The target is a TfoX family protein from Hyphomicrobiales, possibly a single domain of it.

Target sequence: MFGGAGVYCDGLMFGLVAGEVLYFRVDAGNGAAFAAEGLEPFTYQARGRDVVLPYRRVPERLFDDPDEMTAWAREALAAARRAAARRRPRHGRSRP

Starting nanobody, numbered sequentially rather than by an antibody scheme: EVQLVESGGGLVQAGGSLRLSCVASGITFGNAVFAWYRQPPGNERDWVATIHLKITRYADSVKGRFTVSRDNAKNTLYLQMNSLEPEDTATYYCWDLSNIIWGQGTLVTVSS

Co-folded model of the target and the binder:
Amino acid sequence: MFGGAGVYCDGLMFGLVAGEVLYFRVDAGNGAAFAAEGLEPFTYQARGRDVVLPYRRVPERLFDDPDEMTAWAREALAAARRAAARRRPRHGRSRP
Amino acid sequence: EVQLVESGGGLVQAGGSLRLSCVASGITFGNAVFAWYRQPPGNERDWVATIHLKITRYADSVKGRFTVSRDNAKNTLYLQMNSLEPEDTATYYCWDLSNIIWGQGTLVTVSS
Repeated sequence: MFGGAGVYCDGLMFGLVAGEVLYFRVDAGNGAAFAAEGLEPFTYQARGRDVVLPYRRVPERLFDDPDEMTAWAREALAAARRAAARRRPRHGRSRP
Repeated sequence: EVQLVESGGGLVQAGGSLRLSCVASGITFGNAVFAWYRQPPGNERDWVATIHLKITRYADSVKGRFTVSRDNAKNTLYLQMNSLEPEDTATYYCWDLSNIIWGQGTLVTVSS
């Protein structure tokens, strides 16, 4: 496995799986919930340095709770949508 | 559009077996997390099994009896249910984390 697999909705990556661990996209909008449970960020080595991506480990308890897992996934998708909006697609503002 | 469609449910005697299928359409299957949940009559949905790439996890109540698997080429998730008991009676739903979507369910009735 080349280091991970993305989890997508509508072409937007909102999750990441690396090894046996699922991570969700986080930003200021949803990051507090992850911090409150002490969930670690996804980190990998590049050129001798730690690179920290904006993904945090999903609590194991969510695999047993479909309603809560869905709620957390929706927040991760919202974070991904906020990040995509900052990227400024070429067509987003140039409509007649 | 994006749909998950379960099939394979039905009436079975206790001790019997069924294999459920969940076919994804309108999406690229190959994503990391799929699960089976079940809703017994008059109760909330309970988690049954999760497949996470090649890692499988099971609720204690089904360990050793149920096996989840997937076939990415067919965009299909499977649940093999053996040694069925009356308490396994439920509507079984598949769930796709990638699209944050549920199937419509397939009813399994286990009679004693």

All structures and binding effects described here are computed predictions, not measurements.

The Leu97Ile variant shows reduced predicted binding compared with the starting nanobody, our initial working design. Leu97, in CDR3, sits against a hydrophobic patch formed by the target's strand residues Val7, Phe14, Leu22 and Phe24. With isoleucine, the complex cannot be modelled reliably. Isoleucine is just as greasy but branches closer to the backbone, which suggests that this patch is selective about shape. Leu97 stays.

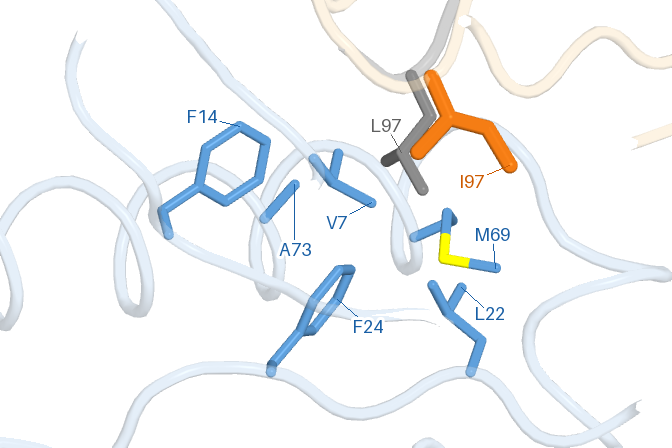
Leu97Ile near target Val7, Phe14, Leu22 and Phe24, with the old side chain gray, the new one orange and target residues blue. In every panel, a dashed line is a polar contact in that particular model; the description keeps to bonds found in a majority of the models.

Ala32Ile, Ile55Asn, Arg57Val and Asn99Phe together produce much looser predicted binding than the working design. In CDR2, Arg57 forms a salt bridge with target Glu60 and rests against Phe63, while Ile55 leans on target Glu20. Ala32 (CDR1) and Asn99 (CDR3) only graze the target. No dependable binding arrangement emerges for the variant. Valine cannot form the salt bridge, a plausible cost, but blame cannot be divided among four edits. None is kept.

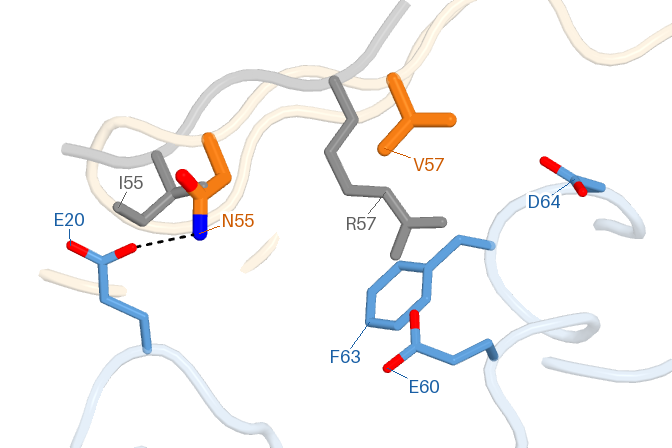
Arg57Val and Ile55Asn beside target Glu20, Glu60 and Phe63.

Per the model, His52Phe probably leaves recognition of the target about the same. This CDR2 histidine touches target Val17 and Val21, and phenylalanine keeps both contacts while also reaching Leu22. A nonpolar ring is compatible with these aliphatic neighbours, but the extra contact brings no evident benefit, so the working design retains His52.

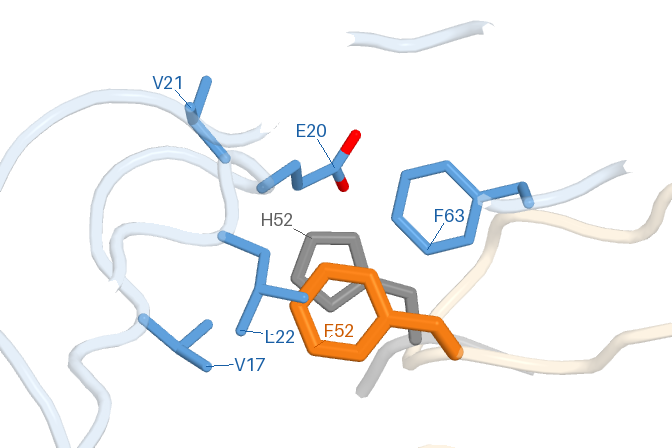
His52Phe next to target Val17, Val21 and Leu22.

Predicted binding after Asn31Trp, Val33Phe, Leu97Glu and Ile100Leu is sharply reduced. The two CDR1 edits add bulk where contact was only glancing. In CDR3, Ile100 normally meets target Phe14, Ala73 and Arg74, and Leu97 occupies the hydrophobic patch. The variant has no trustworthy docked structure. Burying a glutamate in that patch would be costly and is my main suspect, though nothing isolates it. All four edits are dropped.

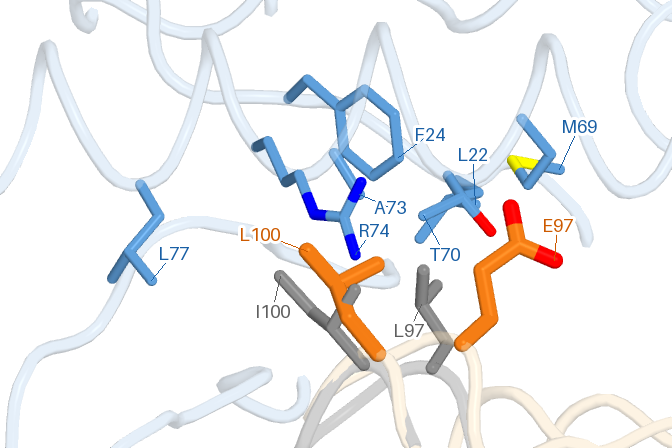
Ile100Leu and Leu97Glu overlaid on the earlier design's pose, near target Leu22, Phe24, Ala73 and Arg74.

The Arg57His variant shows weaker predicted binding, and its placement on the target is uncertain. Histidine is shorter than arginine and mostly uncharged at neutral pH, so it is probably a poor partner for the carboxylate of target Glu60. Arg57 remains.

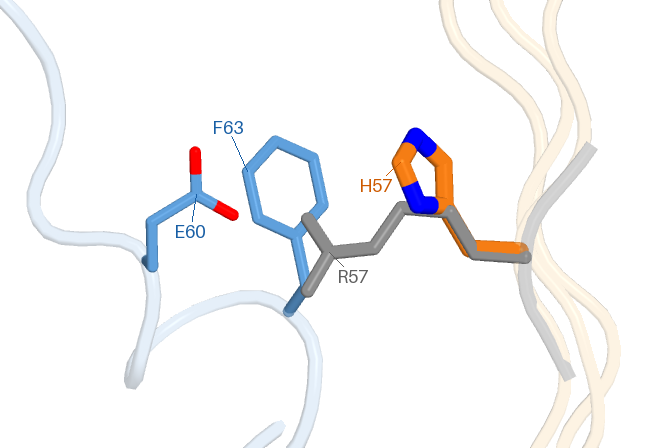
Arg57His overlaid on the earlier design's pose, with target Glu60 and Phe63.

Arg57Lys, compared with the working design, produces looser binding in the prediction, again without a reliable complex. Lysine preserves the positive charge, so charge alone seems insufficient. Arginine reaches slightly farther and ends in a flat guanidinium group that can donate several hydrogen bonds, which may matter for engaging target Glu60 beside Phe63. The edit is discarded.

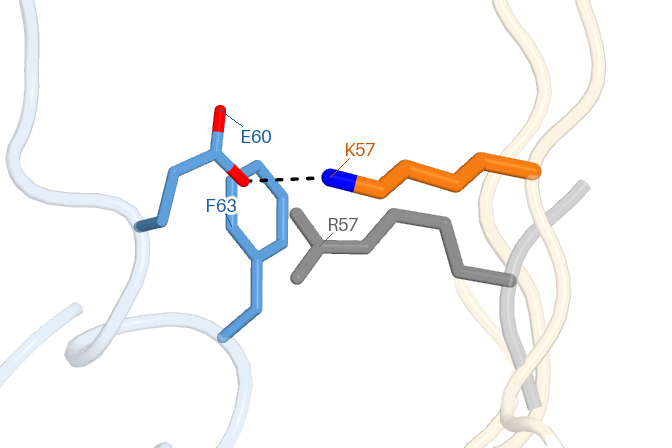
Arg57Lys alongside target Glu60 and Phe63.

Per the model, Ser98Thr probably impairs recognition of the target. Ser98 in CDR3 lightly brushes target Val7, Tyr8, Cys9 and Phe14. Threonine keeps the hydroxyl but adds a methyl branch near the backbone, which might crowd this strand surface or alter the loop. The variant's structure is too uncertain to tell, and serine stays.

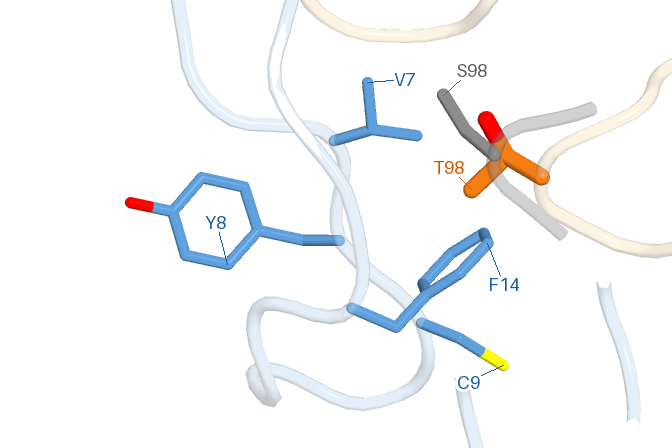
Ser98Thr by target Val7, Tyr8, Cys9 and Phe14.

Binding after Phe29Ile, Ile55Val, Arg57Lys and Ser98Asn is predicted to fall, and the set is not adopted. Phe29 in CDR1 has no consistent target contact, Ile55 touches target Glu20, and Ser98 skims the strand around target Tyr8. The new contacts cannot be read with confidence. Since Arg57Lys is already unfavorable alone, it could account for the result, leaving the other three edits unjudged.

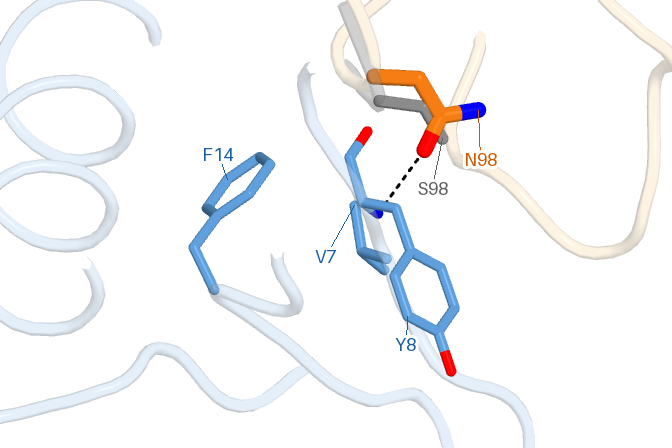
Ser98Asn with target Val7, Tyr8 and Phe14.

The Ile100Ser variant shows reduced binding in the model. Isoleucine supplies a nonpolar surface between target Phe14 on a strand and Ala73 and Arg74 on a helix. Small, polar serine would probably leave that space underfilled, although there is no well-defined complex to confirm it. The working design keeps Ile100.

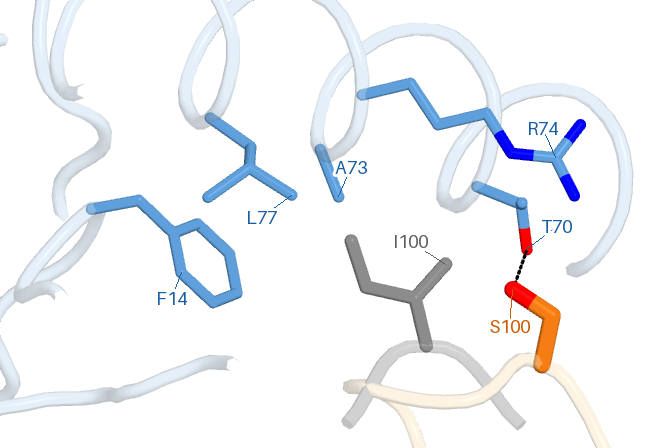
Ile100Ser near target Phe14, Ala73 and Arg74.

Arg57Asp in the binder produces far looser predicted binding than the working design, with no settled position on the target. The edit shortens the side chain and reverses its charge, so attraction to target Glu60 presumably gives way to repulsion. That would explain why it costs more than histidine or lysine. It is rejected.

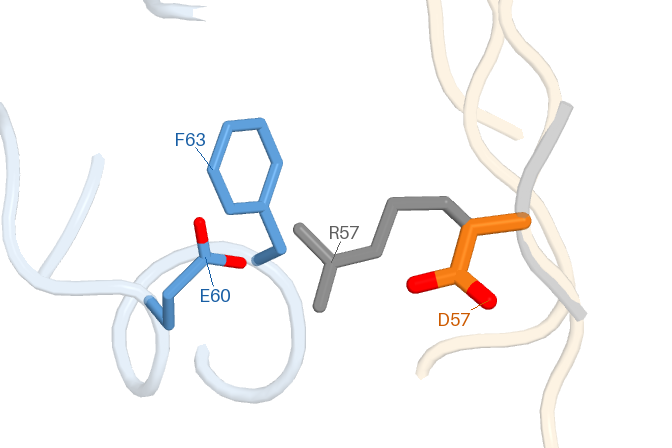
Arg57Asp overlaid on the earlier design's pose, beside target Glu60 and Phe63.

Per the model, Arg57Tyr probably weakens recognition of the target. A tyrosine ring could in principle lie against target Phe63 as arginine does, but it offers no positive charge to Glu60. No convincing bound structure results, and aromatic bulk appears unable to replace the salt bridge. Arginine stays.

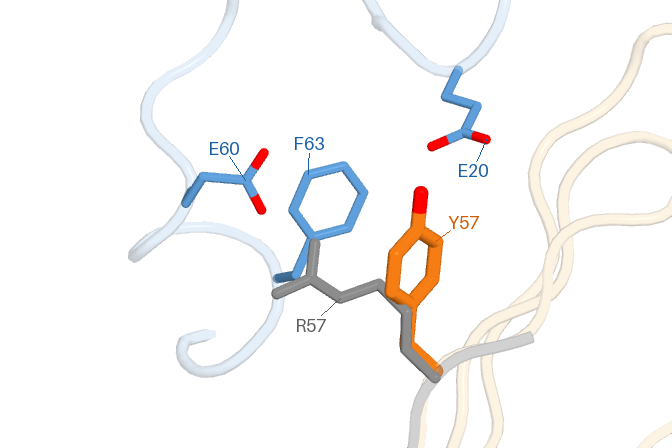
Arg57Tyr near target Glu20, Glu60 and Phe63.

Predicted binding after Thr28Ser, His52Met, Leu53Phe and Ser98Asn is improved, and this variant becomes the working design. In CDR2, Leu53 only brushed target Val17, whereas Phe53 lies against both Val17 and Ala5, small nonpolar residues that suit a broad ring. Met52 keeps contact with Val17 but gives up Val21. In CDR3, Asn98 replaces serine's glancing contacts with a hydrogen bond to the backbone of target Tyr8, a natural job for an amide beside a strand.

The binder's framework Tyr37 also gains a hydrogen bond to the backbone of target Phe63, while CDR1 position 28 makes no consistent contact before or after. Phe53 and Asn98 look like the useful changes, but no edit can be credited individually.

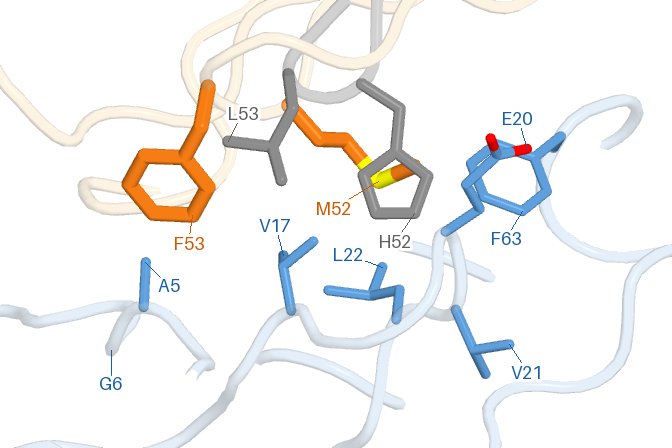
His52Met and Leu53Phe beside target Ala5, Val17 and Val21.

The Ile55Val variant shows essentially unchanged predicted binding. Valine rests against target Glu20 just as isoleucine does, so the additional carbon seems unimportant for this contact with a loop. With nothing gained, the working design keeps Ile55.

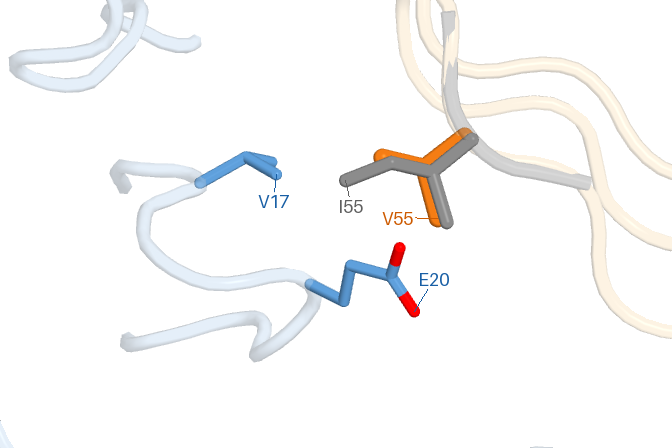
Ile55Val next to target Val17 and Glu20.

Trp95Leu, compared with the working design, produces tighter predicted binding and is carried forward. At the base of CDR3, tryptophan contacts target Met69, while the smaller leucine meets neighbouring Thr70. The binder's Leu97 now picks up Met69, and its framework Trp102 gains contact with Thr70. My reading is that removing the bulky ring lets several binder residues settle more comfortably against this helix.

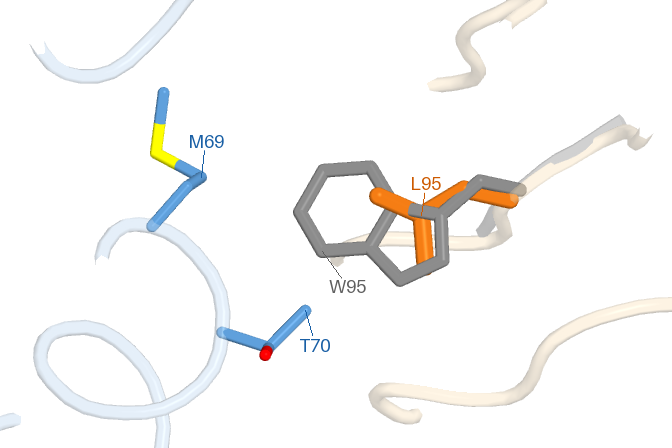
Trp95Leu with target Met69 and Thr70.

Per the model, Ala32Asp probably enhances recognition of the target, and it joins the working design. Neither alanine nor aspartate at this CDR1 position makes a consistent target contact, and the binder's Trp102 actually loses its contact with target Thr70. The contacts do not explain the gain. An effect on loop shape or longer-range electrostatics is possible, but speculative.

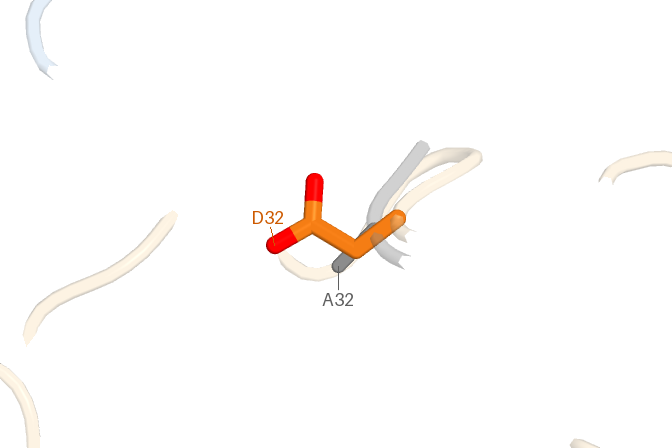
Ala32Asp, with no target residue close enough to be drawn.

Binding after Phe53Val, Ile55Val, Arg57Leu and Leu95Phe is predicted to decline. Phe53 by now covers target Gly3, Gly4, Ala5 and Val17, of which valine retains only Val17. Leu57 loses the salt bridge to target Glu60 and merely skims Glu20 and Phe63, while Phe95 has only slight contact with target Thr70. Val55, neutral when tried alone, still touches Glu20.

The binder's Met52 and Leu97 gain contacts with target Glu20 and Leu22 respectively, apparently too little to compensate. Several losses coincide, so none can be singled out, and the working design is unchanged.

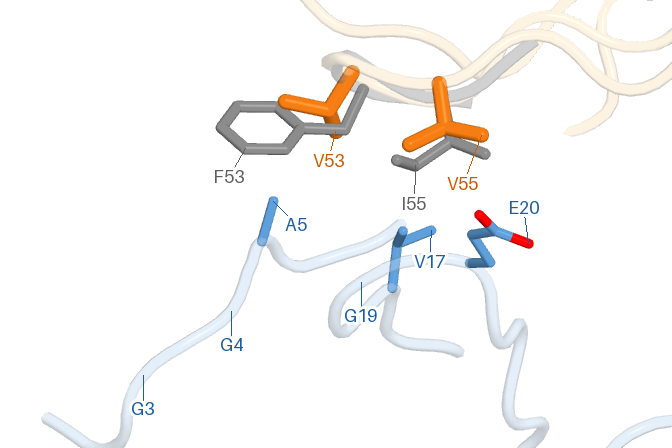
Phe53Val and Ile55Val near target Gly3, Gly4, Ala5, Val17 and Glu20.

The Ile100Phe variant shows about the same predicted binding as the working design. Ile100 currently lies along the target helix at Thr70, Ala73 and Arg74. Phenylalanine keeps the last two and trades Thr70 for Leu77, while the binder's Leu97 takes up Thr70. The site appears to accept a larger hydrophobic group without rewarding it, so isoleucine stays.

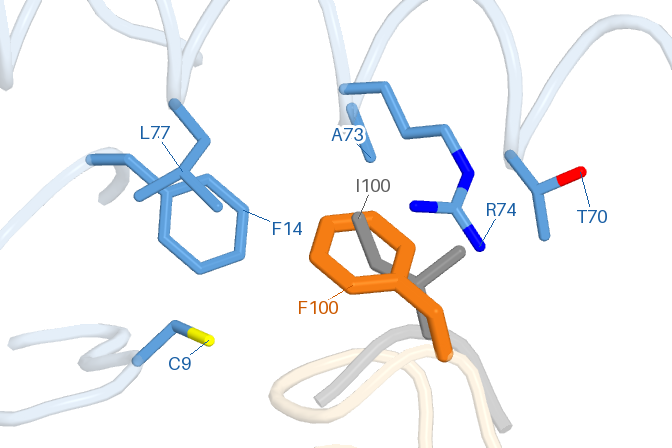
Ile100Phe beside target Thr70, Ala73, Arg74 and Leu77.

Arg57Asn in the binder produces much looser predicted binding than the working design. The salt bridge with target Glu60 disappears, and the short, neutral asparagine finds no lasting contact in its place. The binder's Phe53 also loses touch with target Gly4. This suggests that Arg57 still anchors CDR2 after the gains made elsewhere, and it is retained.

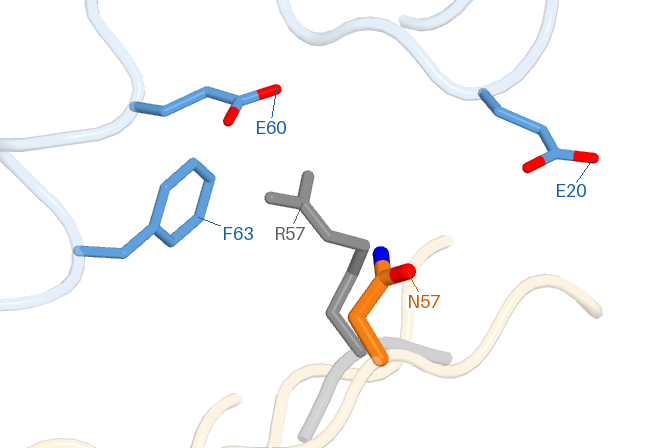
Arg57Asn with target Glu20, Glu60 and Phe63.

Per the model, Ile100Tyr probably impairs recognition of the target severely. Like phenylalanine, tyrosine gives up isoleucine's contact with target Thr70 and touches Ala73, Arg74 and Leu77. It even adds a hydrogen bond to the backbone of Ala73, so the contacts alone do not explain the drop. Because phenylalanine is tolerated, the hydroxyl is the likely problem, perhaps through crowding or the cost of shedding water. The edit is not kept.

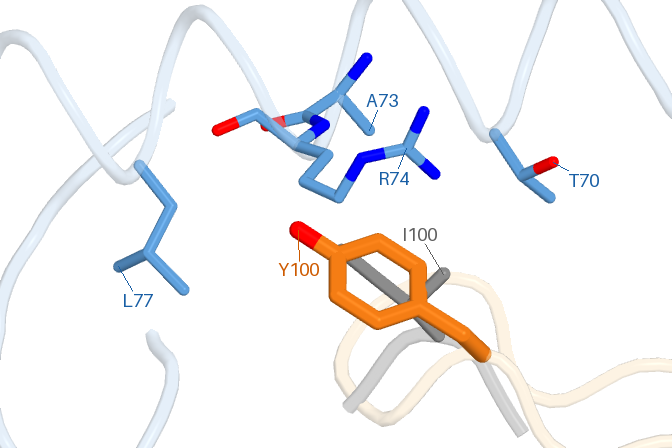
Ile100Tyr near target Thr70, Ala73, Arg74 and Leu77.

The best design overall carries Thr28Ser, Ala32Asp, His52Met, Leu53Phe, Trp95Leu and Ser98Asn. It is predicted to bind far better than the starting nanobody, and its interface is modelled with confidence.

Final sequence: EVQLVESGGGLVQAGGSLRLSCVASGISFGNDVFAWYRQPPGNERDWVATIMFKITRYADSVKGRFTVSRDNAKNTLYLQMNSLEPEDTATYYCLDLNNIIWGQGTLVTVSS

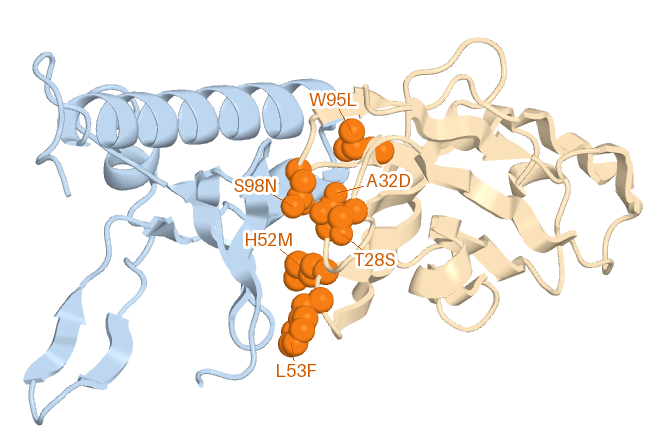
The final complex, with the target pale blue, the binder pale orange and side chains that differ from the start as orange spheres.

For this target, the predictions favor arginine at binder position 57, paired with target Glu60. Every replacement tried does worse, including lysine. Elsewhere in CDR2, they favor nonpolar coverage, with Met52 on target Val17 and Phe53 spread over Gly3, Gly4, Ala5 and Val17, although these two edits were only introduced as part of a group. Either isoleucine or valine serves at 55.

In CDR3, the predictions favor moderately sized hydrophobic side chains: Leu95 against target Thr70, Leu97 against Phe24, Met69 and Ala73, and isoleucine or phenylalanine at 100 along the helix. Asn98, from the same group of edits, supplies a hydrogen bond to the target's Tyr8 backbone. The binder's Tyr37, Trp47, Thr50 and Trp102 complete the interface around target Phe63 and Pro66, and Asp32 is favored without an evident contact.

The predictions argue against removing Arg57, returning to tryptophan at 95, branching near the backbone with isoleucine at 97 or threonine at 98, and placing serine or tyrosine at 100. An extra contact or hydrogen bond is not enough by itself to improve predicted binding.